# Shaping a minibinder against ribosome-recycling factor

Target, ribosome-recycling factor from *Brucella suis*: MSDAFDINDLKRRMEGAVNALKHDLGGLRTGRASASLLEPITIEAYGSTMPINQVANISVPESRMLSVSVWDKSMVGAVERAIRDSGLGLNPITDGMTLRIPLPELNEQRRKELVKIAHQYAEQGRIAARHVRRDGMDQLKKLEKDSVISQDESRVLSEKVQKLTDDTIAEMDKIVAVKEGEIMQV

Starting minibinder: SKPAYFIEFMSELAPLYKKMASRGNIEGAQEYHSRFVSALRKAKDEESARKVFEKSLKELKEALRKQ

In silico complex, binder last:
């Protein structure tokens, strides 16, 4: 096999797409507390817009409770307002430098809405994986056209790229199915 | 006071504060941050602010190694 084609680069990019899907799904509220629920929230701090995870420690002391402890007590008010105004339905309770955030129960309609969003994220992930496949196949076609690799080498490498893609998409489908089960659990 | 370098500094300090908090010492992380912000307020330019950051980063790393 020629060293002109780096399948490990494609593998890293496929893993990146899987990790992006995991992060997006982690932002979906399942009725169980997760620090990732607050990741999209930004705070105006020190003349800048900063992610909440840079201005505070987020912990999960109980299954339906988030705890946010700011590094700087001057930020408590800003963090509380950002969480309250986030549109996530969260009502933080301030105690000194710590905000306690109880998570309300999900009703069935909200669960169905979250499942639809989870599937939308999965489709974005599959599209990203197919883009990596297309880029890899285009690289192989160019290497073959330029006689850097043979037709037989190009065929073998193309089969490897296709299998990597199929395995990646199968992994994404499993991740979404697990998340859907978590969301719909009664 | 230039916002871009503060964001850069926090991207390196916040993970260490979180590590200290995960070991049960969130009050220590808050104290280190208070010292850092106080020292940074006195810095007159980016070069002096970076020196404050580098000193704070070094001290925080040393404190974590001793645990």
């Amino acid at each position: 096999m020629s060293d002109a084609f780096d399948i490990n680069d494609l593998k890293r990019r496929m893993e990146g797409a899987v990790n992006a899907l995991k992060h997006d799904l982690g932002g979906l509220r399942t009725g169980r507390a997760s620090a990732s629920l607050l990741e999209p929230i930004t705070i105006e701090a020190y003349g800048s817009t900063m992610p909440i995870n840079q201005v505070a420690n987020i912990s999960v002391p109980e299954s339906r409770m988030l705890s946010v402890s700011v590094w700087d007590k001057s930020m408590v008010g800003a963090v509380e307002r950002a969480i309250r105004d986030s549109g996530l339905g969260l009502n933080p309770i301030t105690d000194g430098m710590t905000l306690r955030i109880p998570l309300p129960e999900l009703n069935e309609q909200r669960r169905k809405e979250l499942v639809k969003i989870a599937h939308q994220y999965a489709e974005q992930g599959r599209i990203a994986a197919r883009h990596v496949r297309r880029d890899g196949m285009d690289q192989l076609k160019k290497l073959e056209k330029d006689s850097v690799i043979s037709q037989d080498e190009s065929r073998v490498l193309s089969e490897k790229v296709q299998k990597l893609t199929d395995d990646t998409i199968a992994e994404m489908d499993k991740i979404v199915a697990v998340k859907e089960g978590e969301i719909m659990q009664v | 006071s230039k916002p871009a370098y503060f964001i850069e500094f926090m991207s390196e300090l916040a993970p260490l504060y979180k590590k200290m908090a995960s070991r049960g010492n969130i009050e220590g992380a808050q104290e280190y941050h208070s010292r850092f912000v106080s020292a940074l307020r006195k810095a007159k330019d980016e070069e002096s602010a970076r020196k404050v950051f580098e000193k704070s980063l070094k001290e925080l790393k040393e404190a974590l190694r001793k645990q």

All structures and outcomes described here are computed predictions, plausible but untested by experiment.

## The start of helix 1 and the face of helix 2

The first trial made the substitution A4R in the binder's helix 1, and predicted affinity rose. Neither alanine nor arginine held a steady contact with the target, so the contacts did not explain the gain. The A4R design became the template, meaning the best design so far and the basis for the next trial.

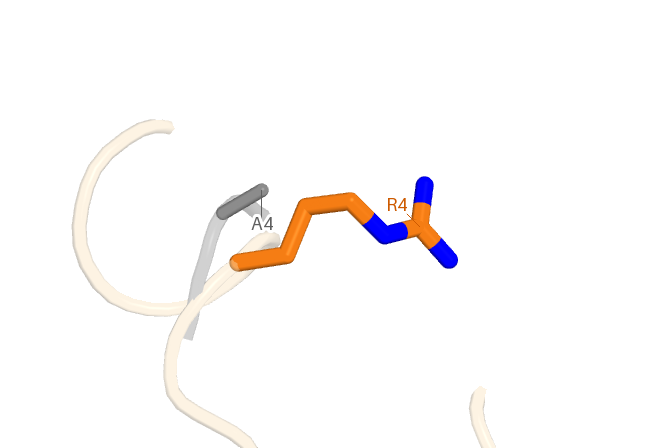
The A4R site, with no target residue near enough to draw, in the colours used for all close-ups: old side chain gray, new one orange and target residues blue. In every panel, a dashed line is a polar contact in that particular model; the description keeps to bonds found in a majority of the models.

Q30M, in helix 2, was predicted to destabilize the complex severely. The binder's glutamine had hydrogen-bonded to the backbone of target V70 while resting against target W71 and M97. With methionine, the binder could no longer be placed reliably. Methionine has a similar reach but no amide, which suggested that the hydrogen bond helped to locate helix 2. Q30 was kept.

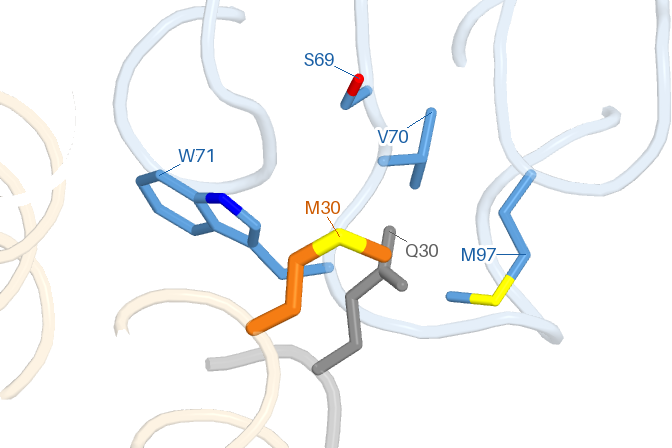
Q30M with target S69, V70, W71 and M97.

Further along helix 2, V37R left predicted affinity about where it was. Valine had only grazed target Y46 and D72, whereas arginine lay against Y46, and binder A21 also met target N57. These added contacts brought no clear benefit, and the template stayed as it was.

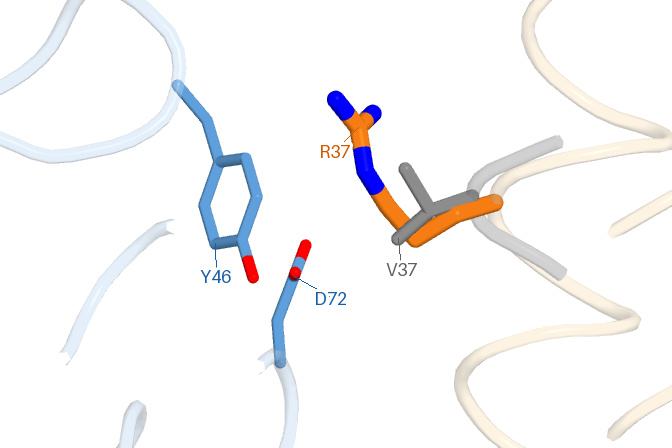
V37R beside target Y46 and D72.

The combination Y17M+H33Y+V37Y underperformed in silico. In the template, binder Y17 on helix 1 and H33 on helix 2 both leaned on target W71, with H33 also touching target D72 and V37 at the margin. The variant had no dependable binding arrangement. Disturbing two neighbours of the tryptophan was a plausible cause, but no single substitution could be blamed, and none was retained.

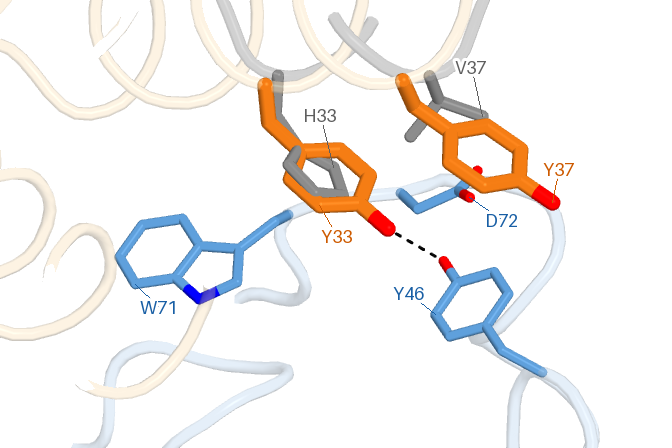
H33Y and V37Y with target Y46, W71 and D72.

## Along helix 1

S11K was predicted to be tolerated, with no real gain. Serine had only brushed target Q54, and the longer, charged lysine did the same. Binder P3 picked up packing against target S48, but position 11 itself remained peripheral, and the template kept its serine.

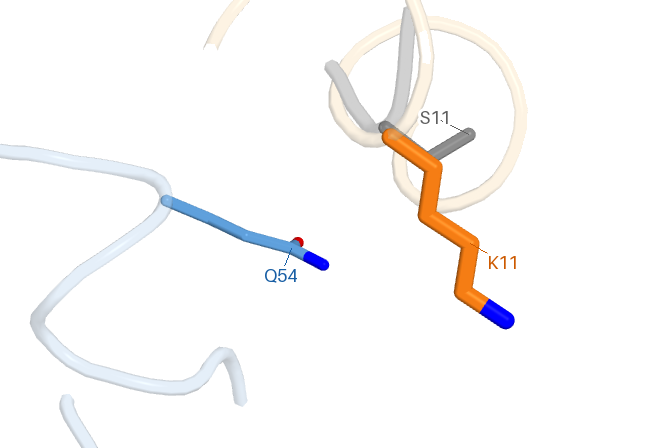
S11K near target Q54.

With F6M, the design outperformed the template in silico. Phenylalanine had sat against target Y46 and M50, while methionine in this model touched only Y46. A flexible hydrophobic chain may have fitted this patch more comfortably than a rigid ring, although the contacts alone did not account for the improvement. F6M joined A4R in the template.

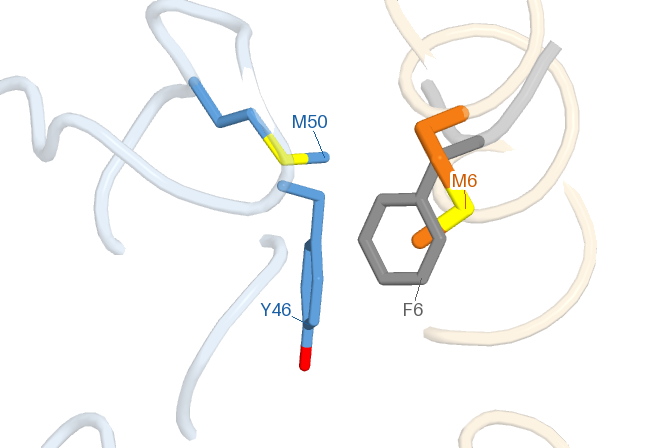
F6M with target Y46 and M50.

Next came Y17F, and predicted affinity fell sharply. The ring still lay against target W71, and binder A21 gained contacts with target N57 and W71. However, binder K18 lost its hydrogen bond to the backbone of target N53, along with its packing against N53 and W71. The tyrosine hydroxyl had shown no hydrogen bond to the target, so its contribution may have been indirect, perhaps through the seating of helix 1. Y17 stayed.

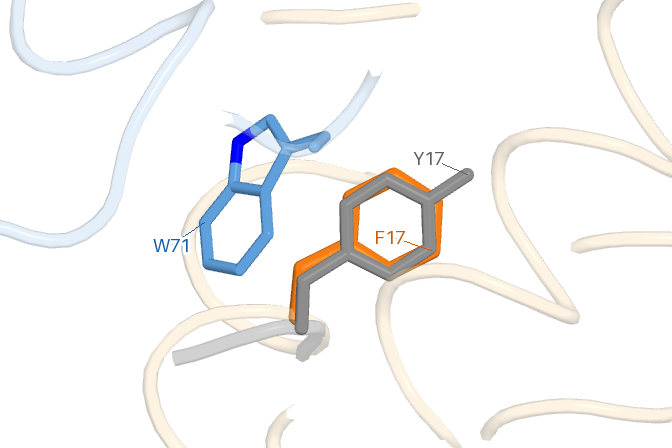
Y17F beside target W71.

## Around target Y46, Q54 and W71

H33Y, tried alone, was predicted to be highly damaging. In this template the histidine hydrogen-bonded to target Y46 and nestled against target W71 and D72, all loop residues. With tyrosine, the binder's placement became uncertain. The larger ring carries its polar group farther out and probably suited this junction of loops less well. The histidine was retained.

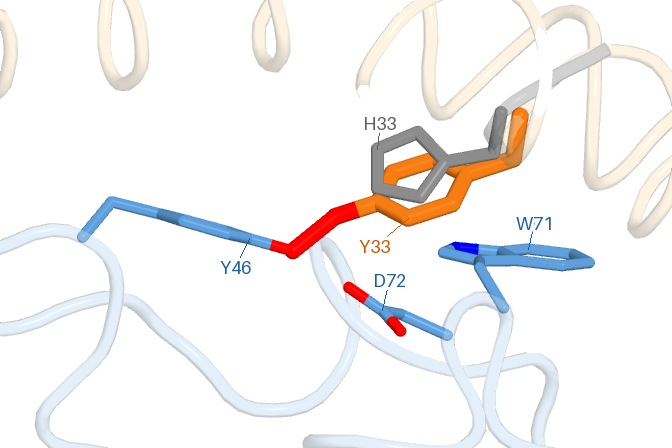
H33Y among target Y46, W71 and D72.

Back on helix 1, S11N performed on a par with the template in silico. Asparagine turned a glancing contact with target Q54 into a hydrogen bond, while binder V37 lost its packing against target Y46. A bond at an interface edge competes with water, which may be why it added so little. The substitution was not carried forward.

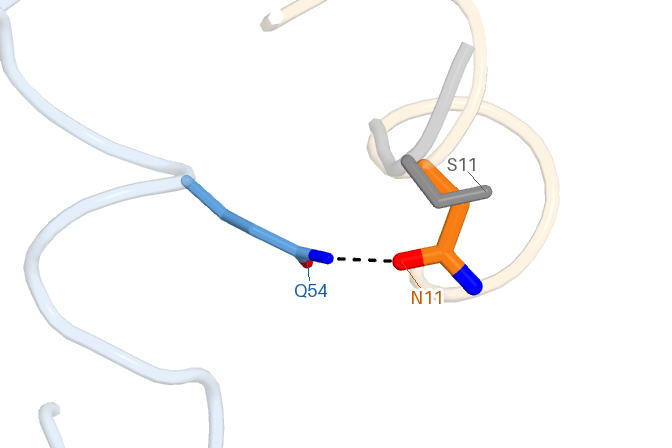
S11N with target Q54.

I7H made no appreciable difference to predicted affinity. Isoleucine had touched target S48 and M50, both strand residues, and histidine kept only the M50 contact. This suggested that a branched hydrophobic side chain was not essential at position 7. The template was unchanged.

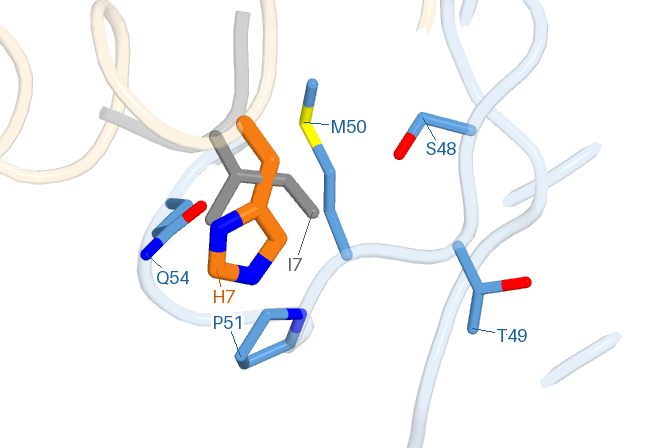
I7H alongside target S48, T49, M50, P51 and Q54.

Three substitutions in helix 2, A29W+Q30V+H33Y, were predicted to destabilize the complex greatly. All three original residues had bordered target W71, with Q30 bonding to the backbone of target V70 and H33 to target Y46. The variant settled into no trustworthy position. Valine cannot replace an amide's hydrogen bond, and tryptophan may have crowded the space that alanine fitted. Since H33Y had been so costly alone, the part played by the other two remained unknown. All were discarded.

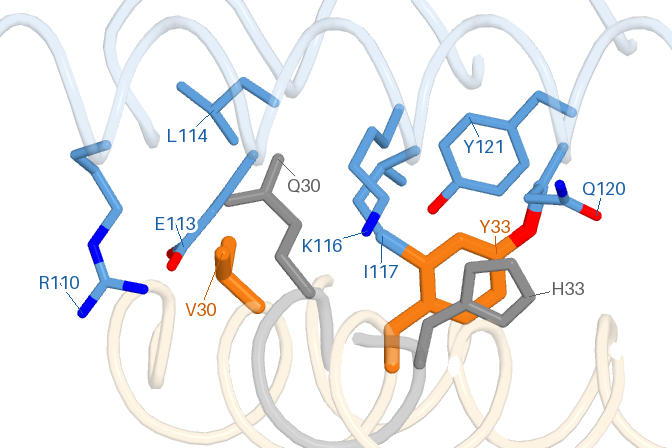
H33Y and Q30V, with the old binder laid onto the new pose and target R110, E113, L114, K116, I117, Q120 and Y121 drawn.

## Both ends of helix 1 and the adjoining part of helix 2

I7G+K18N+S22N was predicted to stabilize the complex. Glycine at position 7 only skimmed target S48, M50 and Q54, giving up the isoleucine's packing. Like the lysine before it, binder N18 bonded to the backbone of target N53 and touched target W71; it lost the packing against N53 but added a hydrogen bond to target N57. Binder N22 also bonded to N57, where serine had made no lasting contact, and binder A21 settled against N57 and W71.

Positions 18 and 22 lie about one helical turn apart, and asparagine can both donate and accept hydrogen bonds. Their shared hold on target N57 was a plausible source of the gain, although no substitution was tested separately. All three entered the template.

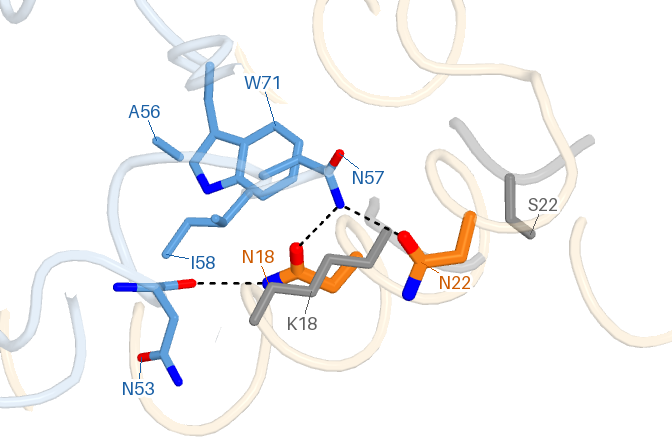
K18N and S22N with target N53, A56, N57, I58 and W71.

Y17F was then repeated on the new template, and predicted affinity fell. Phenylalanine again preserved the contact with target W71. This time binder H33 lost its hydrogen bond to target Y46, and binder M6 lost the contact it had made with target M50 in this template, while binder P3 gained one with Y46. In both settings, removing the hydroxyl cost contacts at other positions, consistent with a role in seating the binder. The tyrosine was kept.

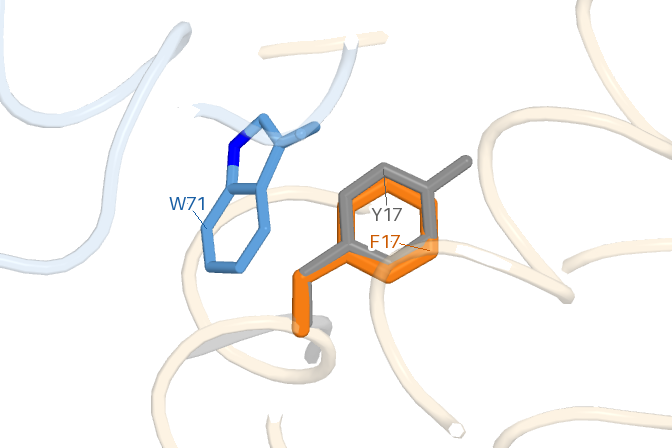
Y17F next to target W71.

P3M+G7A+M10L, all in helix 1, was predicted to be neutral. Proline had touched target G47 and made a backbone hydrogen bond to target S48, whereas methionine merely grazed target Y46. Meanwhile, binder A7 met target M50, and binder L10 reached Y46 as well as the M50 that methionine had touched. Binder A21 lost contact with target W71. The gains and losses may have cancelled, and the set was not adopted.

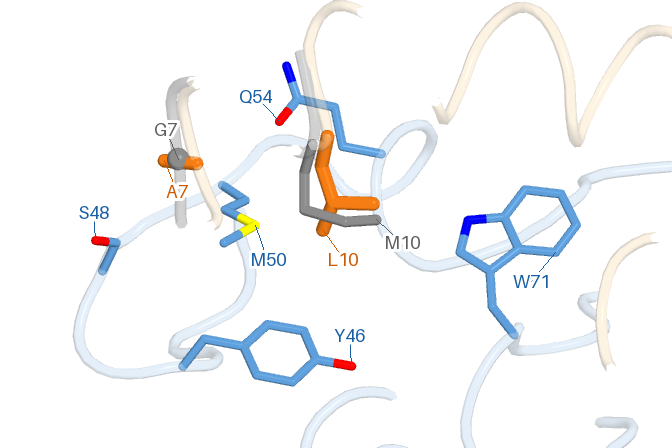
M10L and G7A with target Y46, S48, M50, Q54 and W71.

After I26L in helix 2, predicted affinity held roughly level. Isoleucine had spanned target S69 and W71, but leucine reached only S69. Elsewhere, binder M10 gained target Y46, binder P3 let go of target G47 and S48, and binder M6 parted from target M50. As in the previous trial, the proline's contacts appeared replaceable. The template kept I26.

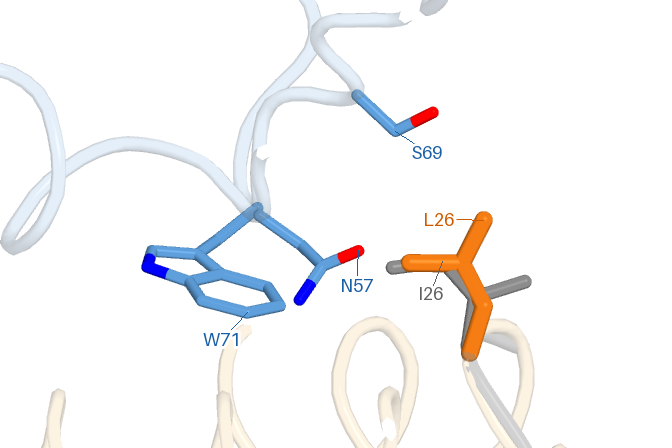
I26L near target N57, S69 and W71.

P3H+Y17I+H33Y underperformed by a wide margin in silico. Binder H3 touched target Y46 in place of G47 and S48, and binder I17 still met target W71. Binder Y33 stayed against W71 and D72 but lacked the histidine's hydrogen bond to Y46. Packing around W71 also shifted: binder M10 and A14 gained contact, A21 and I26 lost it, and I26 left target S69 too. The result fitted the earlier sensitivity of positions 17 and 33 without isolating either, and the template stood.

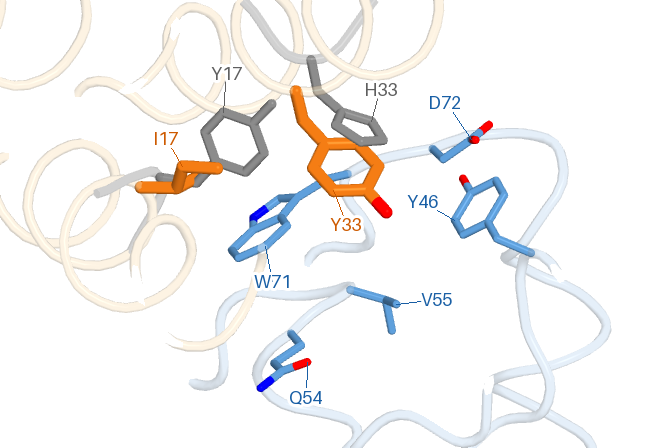
H33Y and Y17I with target Y46, Q54, V55, W71 and D72.

## The interface as a whole

The best design overall carried A4R+F6M+I7G+K18N+S22N. It far outperformed the starting minibinder in silico, and its interface was predicted with confidence.

Final sequence: SKPRYMGEFMSELAPLYNKMANRGNIEGAQEYHSRFVSALRKAKDEESARKVFEKSLKELKEALRKQ

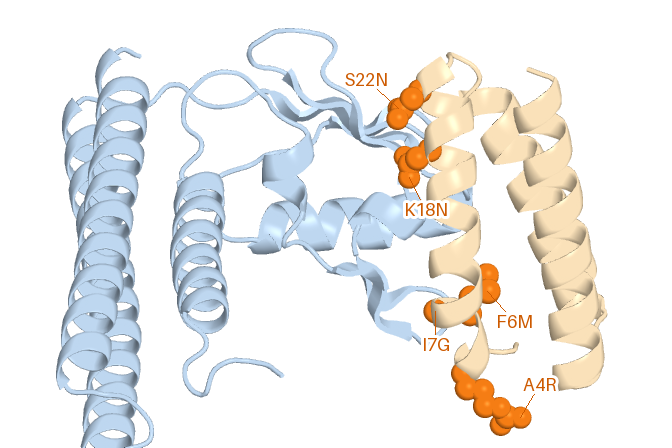
The whole final complex, with the target pale blue, the binder pale orange and the side chains that differ from the start as orange spheres.

The predictions favor a binder that surrounds target W71, using Y17, N18 and A21 from helix 1 and I26, A29, Q30 and H33 from helix 2. Single substitutions gave the clearest support to three of these: tyrosine at 17, glutamine at 30 to bond with the backbone of target V70, and histidine at 33, within bonding reach of target Y46. Position 26 accepted either isoleucine or leucine.

Along helix 1, the predictions favor methionine over phenylalanine at 6, joining binder M10 on the hydrophobic patch of target Y46 and M50. They also favor short amides at 18 and 22 facing target N57, though these were tested only together with glycine at 7. Arginine at 4 was preferred for reasons the contacts did not reveal. Positions 7, 11 and 37 allowed some variety, and extra contacts at 11 or 37 brought no clear gain.

The changes to avoid, on these predictions, are those that keep bulk but alter polar groups around target W71: phenylalanine at 17, methionine at 30 and tyrosine at 33.